# Side-chain replacements in a nanobody against ribosome-binding factor A

The target was ribosome-binding factor A from unclassified Deltaproteobacteria.

Target sequence: MSRNLPYNRADRIAQQIYQVAASFIYEDTDDERLIGIQITRAAMTNDLSIARIYFYLDGGKDKQEAAKHALEAKRSGLKHKIGQELLLKIMPRIDFFLDEGVENAERIEEILKNLKSEV

Starting nanobody, numbered sequentially along the chain: QVQLQESGGGLVQPGGSLRLSCAASGFTFSTSNMRWYRQAPGEEREFVAFILAGNGITNYADSVKGRFTISRDNGKNTLYLQMNSLKPEDTAVYFCVATIGGFYDSWGQGTQVTVSS

The predicted pose of the binder on its target:
């Protein structure tokens, strides 16, 4: 049996960020590296400091890395659009991830912690 | 209410086949990205496959590529996993997962697949 949990604030913001990001990327057609891209999900950390935006694009790892670079180049424009459409006190950091069907969400969080501690 | 009901699990010999089904209700199935995960006793849940709503692109864990096929029927609100050439290592509870609205993951109860002689 599946369970529906009440939406918390992080979930509501993630939904809004997903919608804004998808609209922004799908309407922006000036970068060939993004042709065929899908925004597949978004998630917020509970403290609302980080928005994780997942994408997928068929065509192999080189094409997927180019797409990620293209998304990162549009990060400032996306933040601006998020600021216009959402009433956030603090703009979260926007991180982009290839949706590889990661085997364990806890493992992704562990990897991110290790990268942060090495900065 | 979001509901995901897996079925089709069971006991099968190595080299055999099974087809899992996941009946979905309570949300817009046709616009939701769908996934299969599995969990063996004492292990963490493991990604098996996904199928994206928009263009139907699929992806598979390396351990199942070429043996498993994910598919969906939007007319029946049903997700499928065809499992061929089954190995004892495929023994697990298999879960249907829906990513709804791009932010909310809903999990089914799971169906047991046992590959044993």
């Amino acid at each position: 049996m599946s369970r529906n949990l009440p939406y918390n604030r992080a979930d509501r913001i993630a939904q809004q960020i997903y919608q804004v990001a998808a609209s922004f990327i799908y309407e922006d057609t000036d970068d060939e590296r993004l042709i065929g891209i899908q925004i597949t999900r978004a998630a917020m950390t509970n403290d609302l400091s980080i928005a994780r935006i997942y994408f997928y694009l068929d065509g192999g790892k080189d094409k997927q890395e180019a797409a990620k670079h293209a998304l990162e180049a549009k990060r400032s424009g996306l933040k601006h659009k998020i600021g216009q459409e959402l009433l956030l006190k603090i703009m979260p950091r926007i991180d982009f991830f290839l949706d590889e069907g990661v085997e364990n969400a806890e493992r992704i969080e562990e990897i991110l912690k290790n990268l942060k501690s090495e900065v | 209410q979001v509901q995901l009901q897996e079925s089709g699990g069971g006991l099968v010999q190595p080299g055999g086949s099974l087809r899992l089904s996941c009946a979905a209700s309570g949300f817009t199935f046709s616009t939701s990205n769908m996934r299969w995960y599995r969990q063996a006793p004492g292990e963490e849940r493991e990604f098996v496959a996904f199928i994206l709503a928009g263009n139907g692109i699929t992806n598979y864990a390396d351990s199942v590529k070429g043996r498993f096929t994910i598919s969906r029927d939007n007319g029946k609100n049903t997700l499928y996993l065809q499992m061929n050439s089954l190995k004892p290592e495929d023994t697990a509870v298999y879960f249907c997962v829906a990513t709804i609205g791009g932010f909310y993951d809903s999990w089914g109860q799971g169906t047991q697949v046992t590959v044993s002689s």

All structures and binding effects described here came from computational prediction, not from laboratory tests.

## 1. Positions 52 and 54

The first mutant combined L to R at position 52 with G to E at position 54, both in CDR2, and was predicted to perform far worse than the starting design. Binder L52 had rested against target Q38, T40 and Y56, while binder G54 only grazed Q38. The mutant could not be placed reliably. Burying a charge in the leucine's place may have been costly, but neither replacement was tested alone.

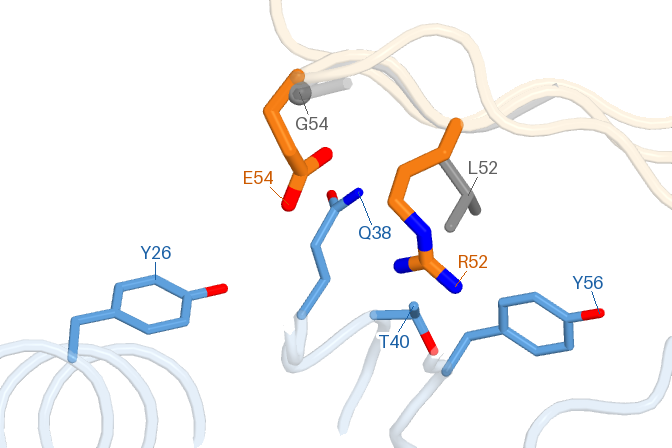
L52R and G54E, laid onto the earlier pose near target Y26, Q38, T40 and Y56, with old side chains gray, new ones orange and target residues blue. Dashes in these pictures mark polar contacts in a single prediction; the text goes by what most predictions agree on, which may be fewer bonds.

## 2. Position 55

With N to V at position 55, predicted binding was preserved. This CDR2 asparagine had hydrogen-bonded to target Q38, which valine merely brushed. The bond therefore seemed dispensable here, and the starting design remained the running best.

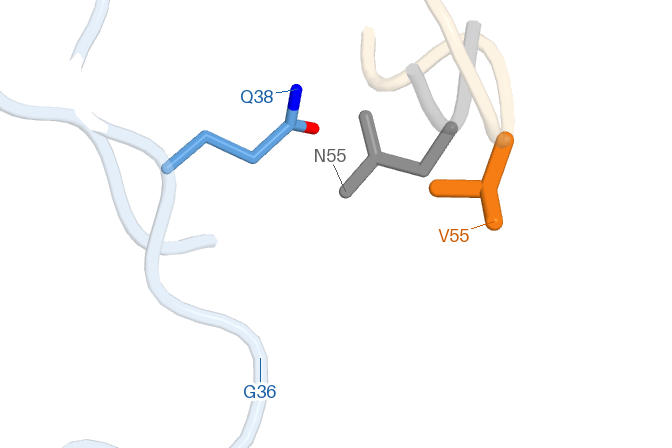
N55V beside target G36 and Q38.

## 3. Position 54

Versus the running best, the mutant with G to S at position 54 was probably an equally good binder. Serine turned a marginal contact with target Q38 into a hydrogen bond. An exposed bond often gains little over bonding to water, which may explain the tie. Serine was not kept.

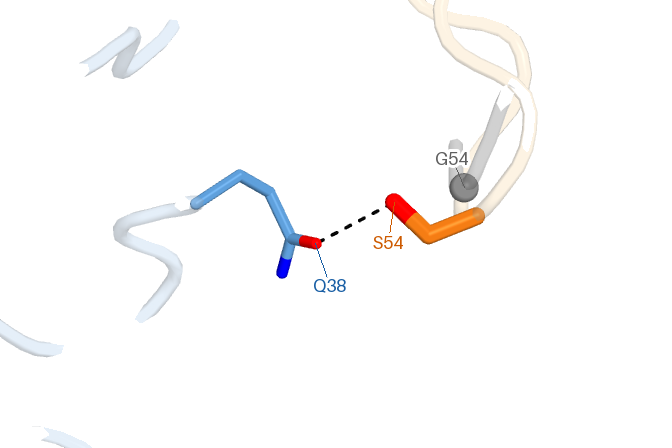
G54S beside target Q38.

## 4. Positions 102 and 106

Two CDR3 replacements, G to A at position 102 and S to T at position 106, made predicted affinity fall sharply. Binder G102 had formed a backbone-to-backbone hydrogen bond with A42 in a target strand, whereas binder S106 had no lasting contact. No dependable complex emerged. Even a methyl group might disturb such close backbone pairing, although the effects were not separated.

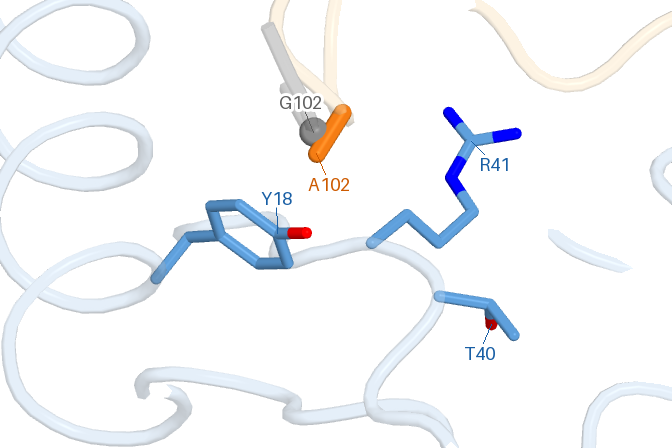
G102A near target Y18, T40 and R41.

## 5. Position 106

Against the target, the mutant with S to H at position 106 was predicted to perform on par with the running best. Neither side chain touched the target consistently. Histidine was not kept, but its tolerance suggested that position 102 had been the likelier problem in mutant 4.

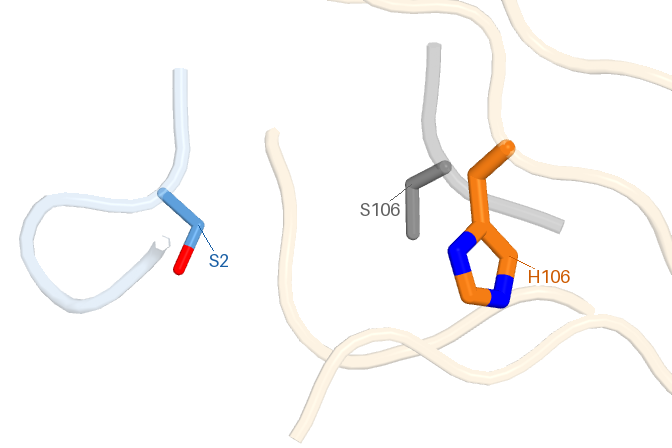
S106H with target S2.

## 6. Positions 35 and 103

Under R to L at position 35 and F to D at position 103, predicted binding was severely impaired. Binder R35 in CDR1 had formed a salt bridge with target D99, despite lying near the positive target R41. Binder F103 in CDR3 had lain against target Y7, D11, A14 and Q15. The mutant's placement was uncertain, and either losing the bridge or bringing a negative charge toward target D11 could have been responsible.

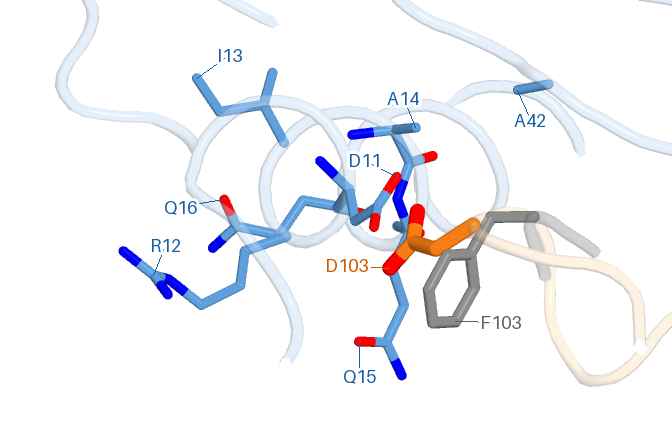
F103D, laid onto the earlier pose near target D11, A14, Q15 and A42.

## 7. Position 57

The mutant with I to L at position 57 probably bound as well as the running best. In CDR2, leucine retained isoleucine's packing against target Y56 and D58 and also reached target L57. Rearranging a similar hydrophobic side chain apparently mattered little, and isoleucine stayed.

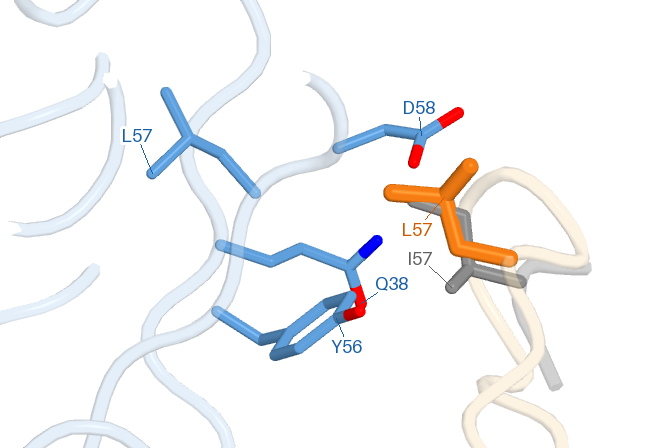
I57L beside target Q38, Y56, L57 and D58.

## 8. Position 52

The binder was next modified by L to P at position 52, and its predicted affinity dropped steeply. Leucine's fit against target Q38, T40 and Y56 gave way to a complex that could not be modelled with confidence. Proline has less reach and constrains the backbone. Together with mutant 1, this suggested that leucine's nonpolar shape suited these target strands.

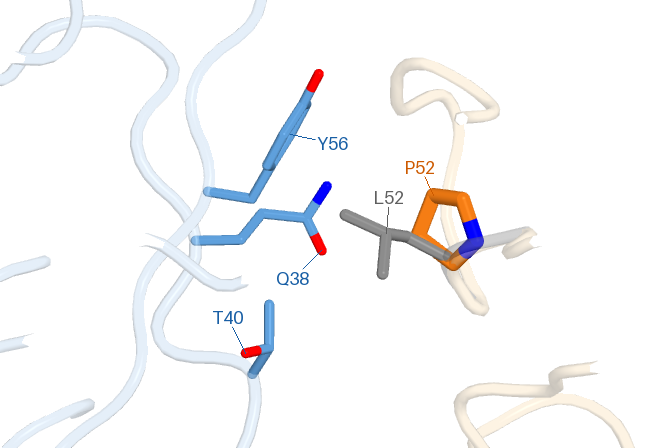
L52P, laid onto the earlier pose near target Q38, T40 and Y56.

## 9. Position 103

The mutant with F to T at position 103 was predicted to perform better than the running best. Threonine gave up the ring's contacts with target Y7 and D11, stayed against helical A14 and Q15, and hydrogen-bonded to Q15. Elsewhere, binder Y37 gained packing against target N104, and binder D105 met target A105 and bonded to its backbone. A smaller side chain may have let the surrounding interface settle closer. This mutant became the running best.

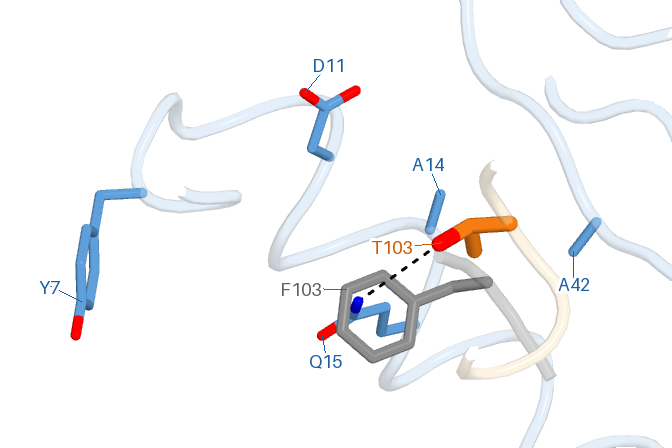
F103T among target Y7, D11, A14, Q15 and A42.

## 10. Positions 55 and 105

Predicted binding was greatly impaired by N to D at position 55 together with D to S at position 105. Binder N55 had been hydrogen-bonding to target Q38 and the backbone of target G36. Binder D105 in CDR3 had formed a salt bridge with target R41, besides touching A105. No reliable binding arrangement was found. Since position 55 had earlier accepted valine, the lost bridge was the stronger suspect, though the new charge at 55 could also have hurt.

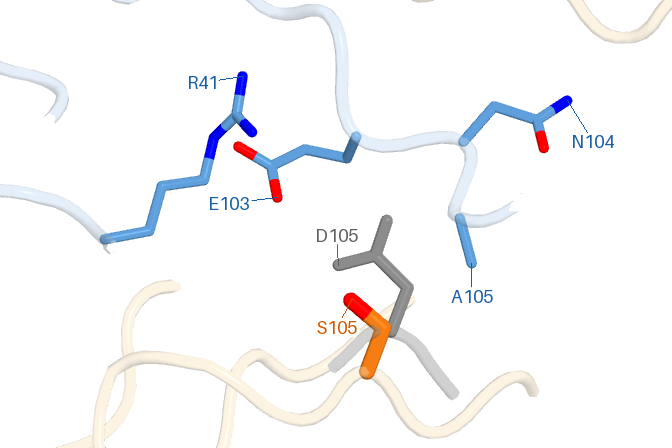
D105S near target R41, E103, N104 and A105.

## 11. Position 54

G to S at position 54, now combined with binder T103, gave what was probably a much weaker binder than the running best. Glycine had bonded to target Q38 through its backbone. Serine also bonded to Q38, but binder N55 lost its own bond there, and binder D105 lost contact with target A105. A replacement that was neutral in mutant 3 thus seemed to unsettle the adjusted interface, showing why results need rechecking in a new background.

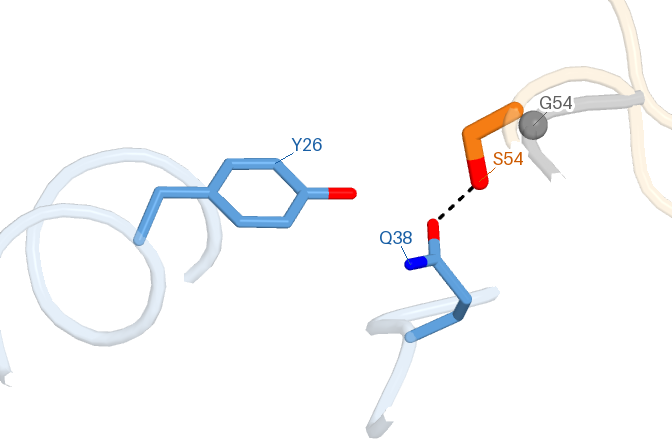
G54S beside target Y26 and Q38.

## 12. Position 103

With T to M at position 103, the binder's predicted affinity fell. Methionine touched target D11, giving up threonine's packing against A14 and Q15 and its bond to Q15. Binder Y37 also parted from target N104. The long side chain apparently fitted this helix less well, so threonine stayed.

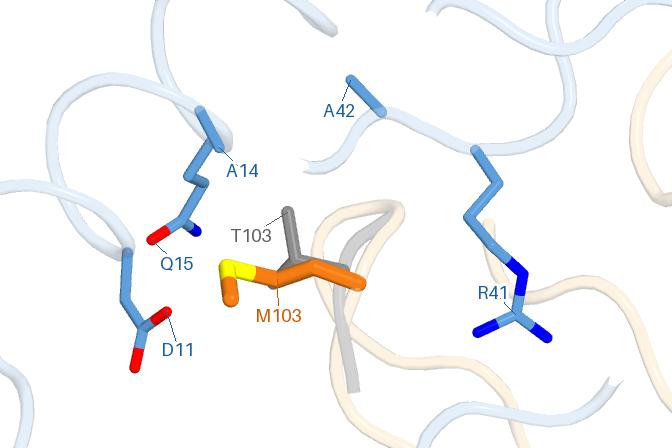
T103M near target D11, A14, Q15, R41 and A42.

## 13. Positions 104 and 105

The CDR3 mutant with Y to R at position 104 and D to E at position 105 was predicted to perform far worse than the running best. Tyrosine had only skimmed target Q15, whereas arginine lay against target Y7. Glutamate kept the salt bridge with target R41 but lost aspartate's contacts with target A105. Binder Y37 and W107 both left target N104. Keeping the bridge was apparently insufficient, although either replacement could have displaced the neighbouring contacts.

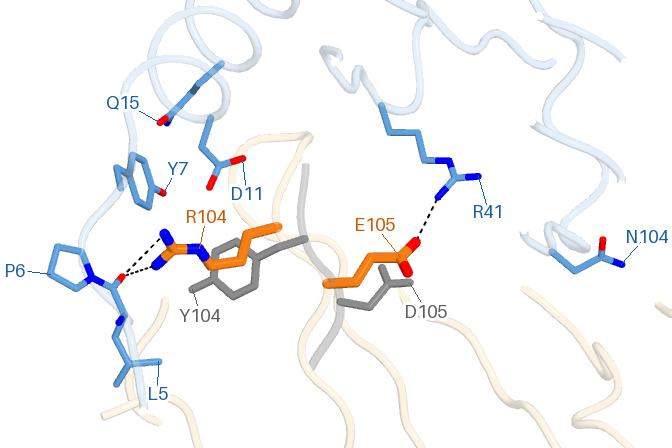
Y104R and D105E near target Y7, Q15, R41 and N104.

## 14. Positions 54 and 57

Under G to R at position 54 and I to T at position 57, predicted binding was improved. Arginine packed against target Y26 and Q38, where glycine had offered only a backbone bond. Threonine kept isoleucine's contact with target Y56 and traded the one with D58 for a hydrogen bond to Q38. Binder F50 gained packing against target D99, while binder N55 lost its bond to target G36.

Arginine's long side chain can lie along an aromatic ring, which serine cannot reach as easily. That may have helped, but neither replacement could be credited alone. Both entered the running best.

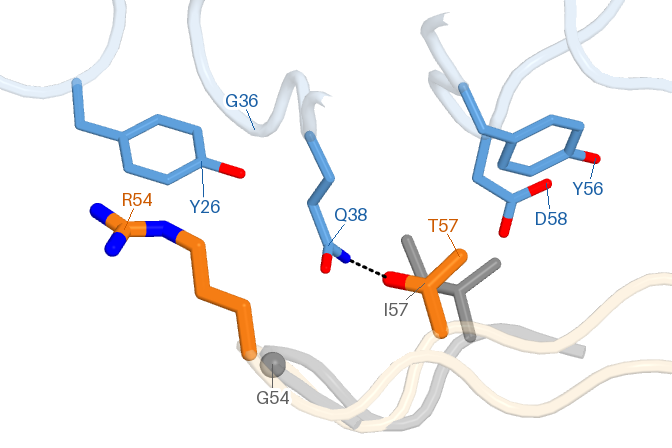
G54R and I57T among target Y26, G36, Q38, Y56 and D58.

## 15. Positions 35 and 101

Versus the running best, the mutant with R to K at position 35 and G to I at position 101 was probably a far weaker binder. Binder R35 had bridged to target D99, and binder G101 in CDR3 had lightly touched target Q15 and Y18. The model could not settle on a complex. Lysine kept the charge without arginine's reach, and isoleucine might have crowded the target helix. Either could explain the loss.

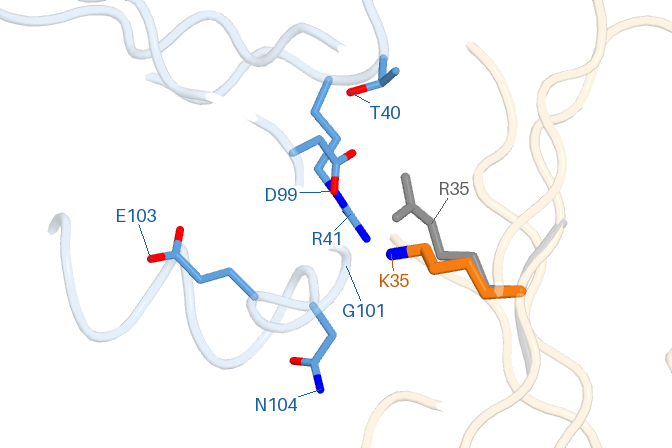
R35K, laid onto the earlier pose near target T40, R41, D99 and N104.

## 16. Position 103

Replacing T with Y at position 103 lowered predicted affinity. Tyrosine touched target D11 in addition to A14 and Q15, but binder Y37 lost target N104, and binder D105 lost its bond to target A105. Phenylalanine, methionine and tyrosine had now all fared worse than threonine, suggesting that bulk here cost contacts elsewhere.

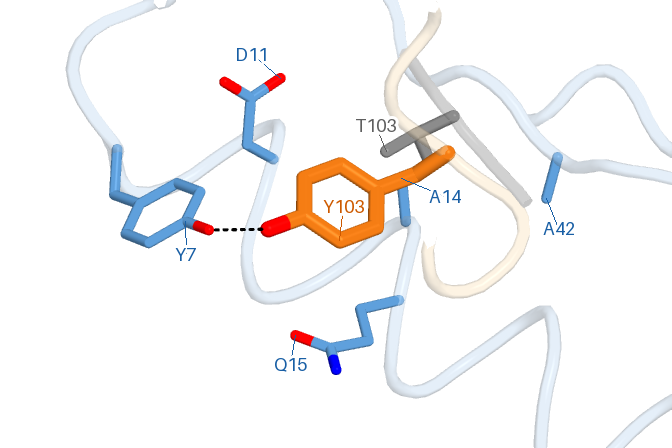
T103Y among target Y7, D11, A14, Q15 and A42.

## 17. Position 100

The mutant with I to L at position 100 was predicted to outperform the running best and took its place. In CDR3, isoleucine had made no persistent target contact, and leucine only grazed target Q15. The contacts did not explain the gain, though leucine may have suited the loop's shape better.

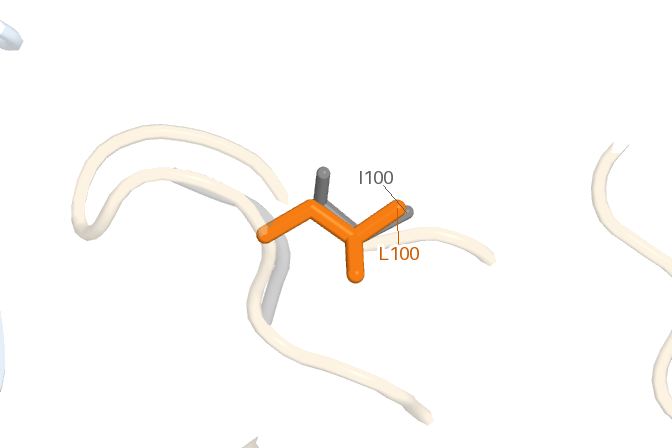
I100L, with no target residue close enough to be drawn.

## 18. Position 59

With N to M at position 59, predicted binding was strongly impaired. This CDR2 asparagine had hydrogen-bonded to target Y56 and the backbone of target E100. Methionine packed against both but made neither bond, and binder T103 also lost its bond to target Q15. The site appeared to need asparagine's polar amide, so it stayed.

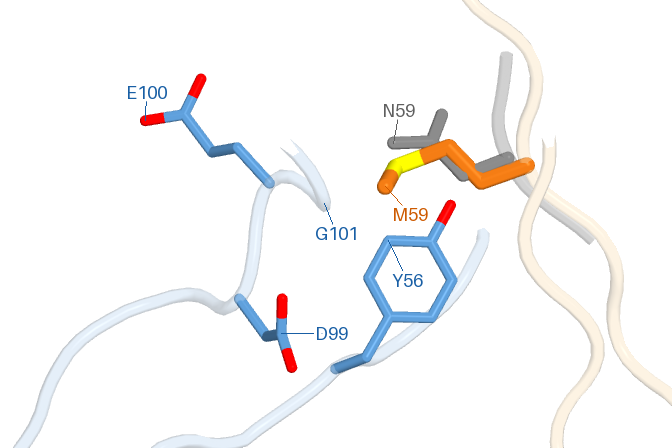
N59M near target Y56, D99, E100 and G101.

## 19. Position 58

The mutant with T to G at position 58 was probably a much weaker binder than the running best. Both residues made only glancing contact with target Y56, although binder F50 lost its packing against target D99. Direct contacts explained little. Glycine may have loosened the CDR2 backbone that positioned neighbouring side chains, and it was not kept.

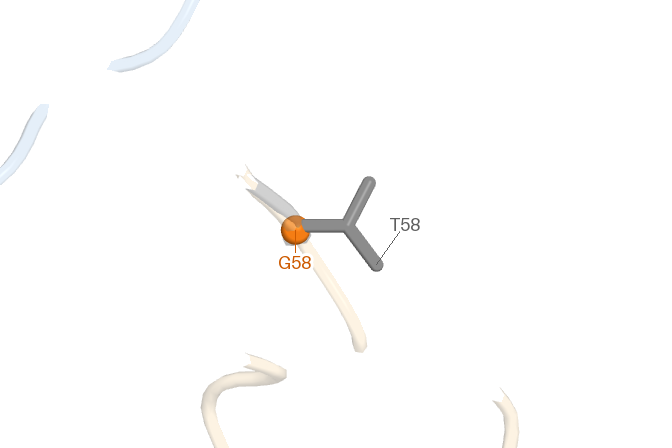
T58G, with no target residue close enough to be drawn.

## What the predictions favored

The best design overall was mutant 17, carrying G to R at position 54, I to T at position 57, I to L at position 100 and F to T at position 103. It was predicted to bind far better than the starting design, with a confidently modelled interface.

Final sequence: QVQLQESGGGLVQPGGSLRLSCAASGFTFSTSNMRWYRQAPGEEREFVAFILARNGTTNYADSVKGRFTISRDNGKNTLYLQMNSLKPEDTAVYFCVATLGGTYDSWGQGTQVTVSS

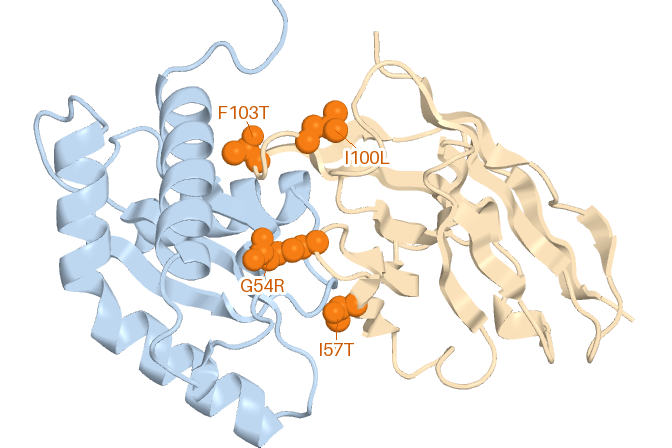
The final complex, with the target pale blue, the binder pale orange and side chains that differ from the start as orange spheres.

Against the target strands bearing Q38, T40 and Y56, the predictions favored nonpolar packing from binder F50 and L52, with a hydrogen-bonding amide at binder position 59. Binder R54 and T57 were favored as a pair, reaching target Y26, Q38 and Y56.

Against the target helix at A14 and Q15, they favored a small, polar threonine at binder position 103. The best design also retained binder G102 for backbone pairing with target A42, and salt bridges from binder R35 to target D99 and from binder D105 to target R41, though these were only ever changed in double mutants. Binder Y37, F47 and W107, never varied, supported the target loop around G101 and N104. Binder L100 and T58 were favored despite little direct contact.

The predictions argued against proline at binder position 52, glycine at 58, methionine at 59, bulky side chains at 103, and serine at 54 once T103 was present. They gave grounds for caution with any replacement that disturbed the salt bridges or enlarged the CDR3 glycines.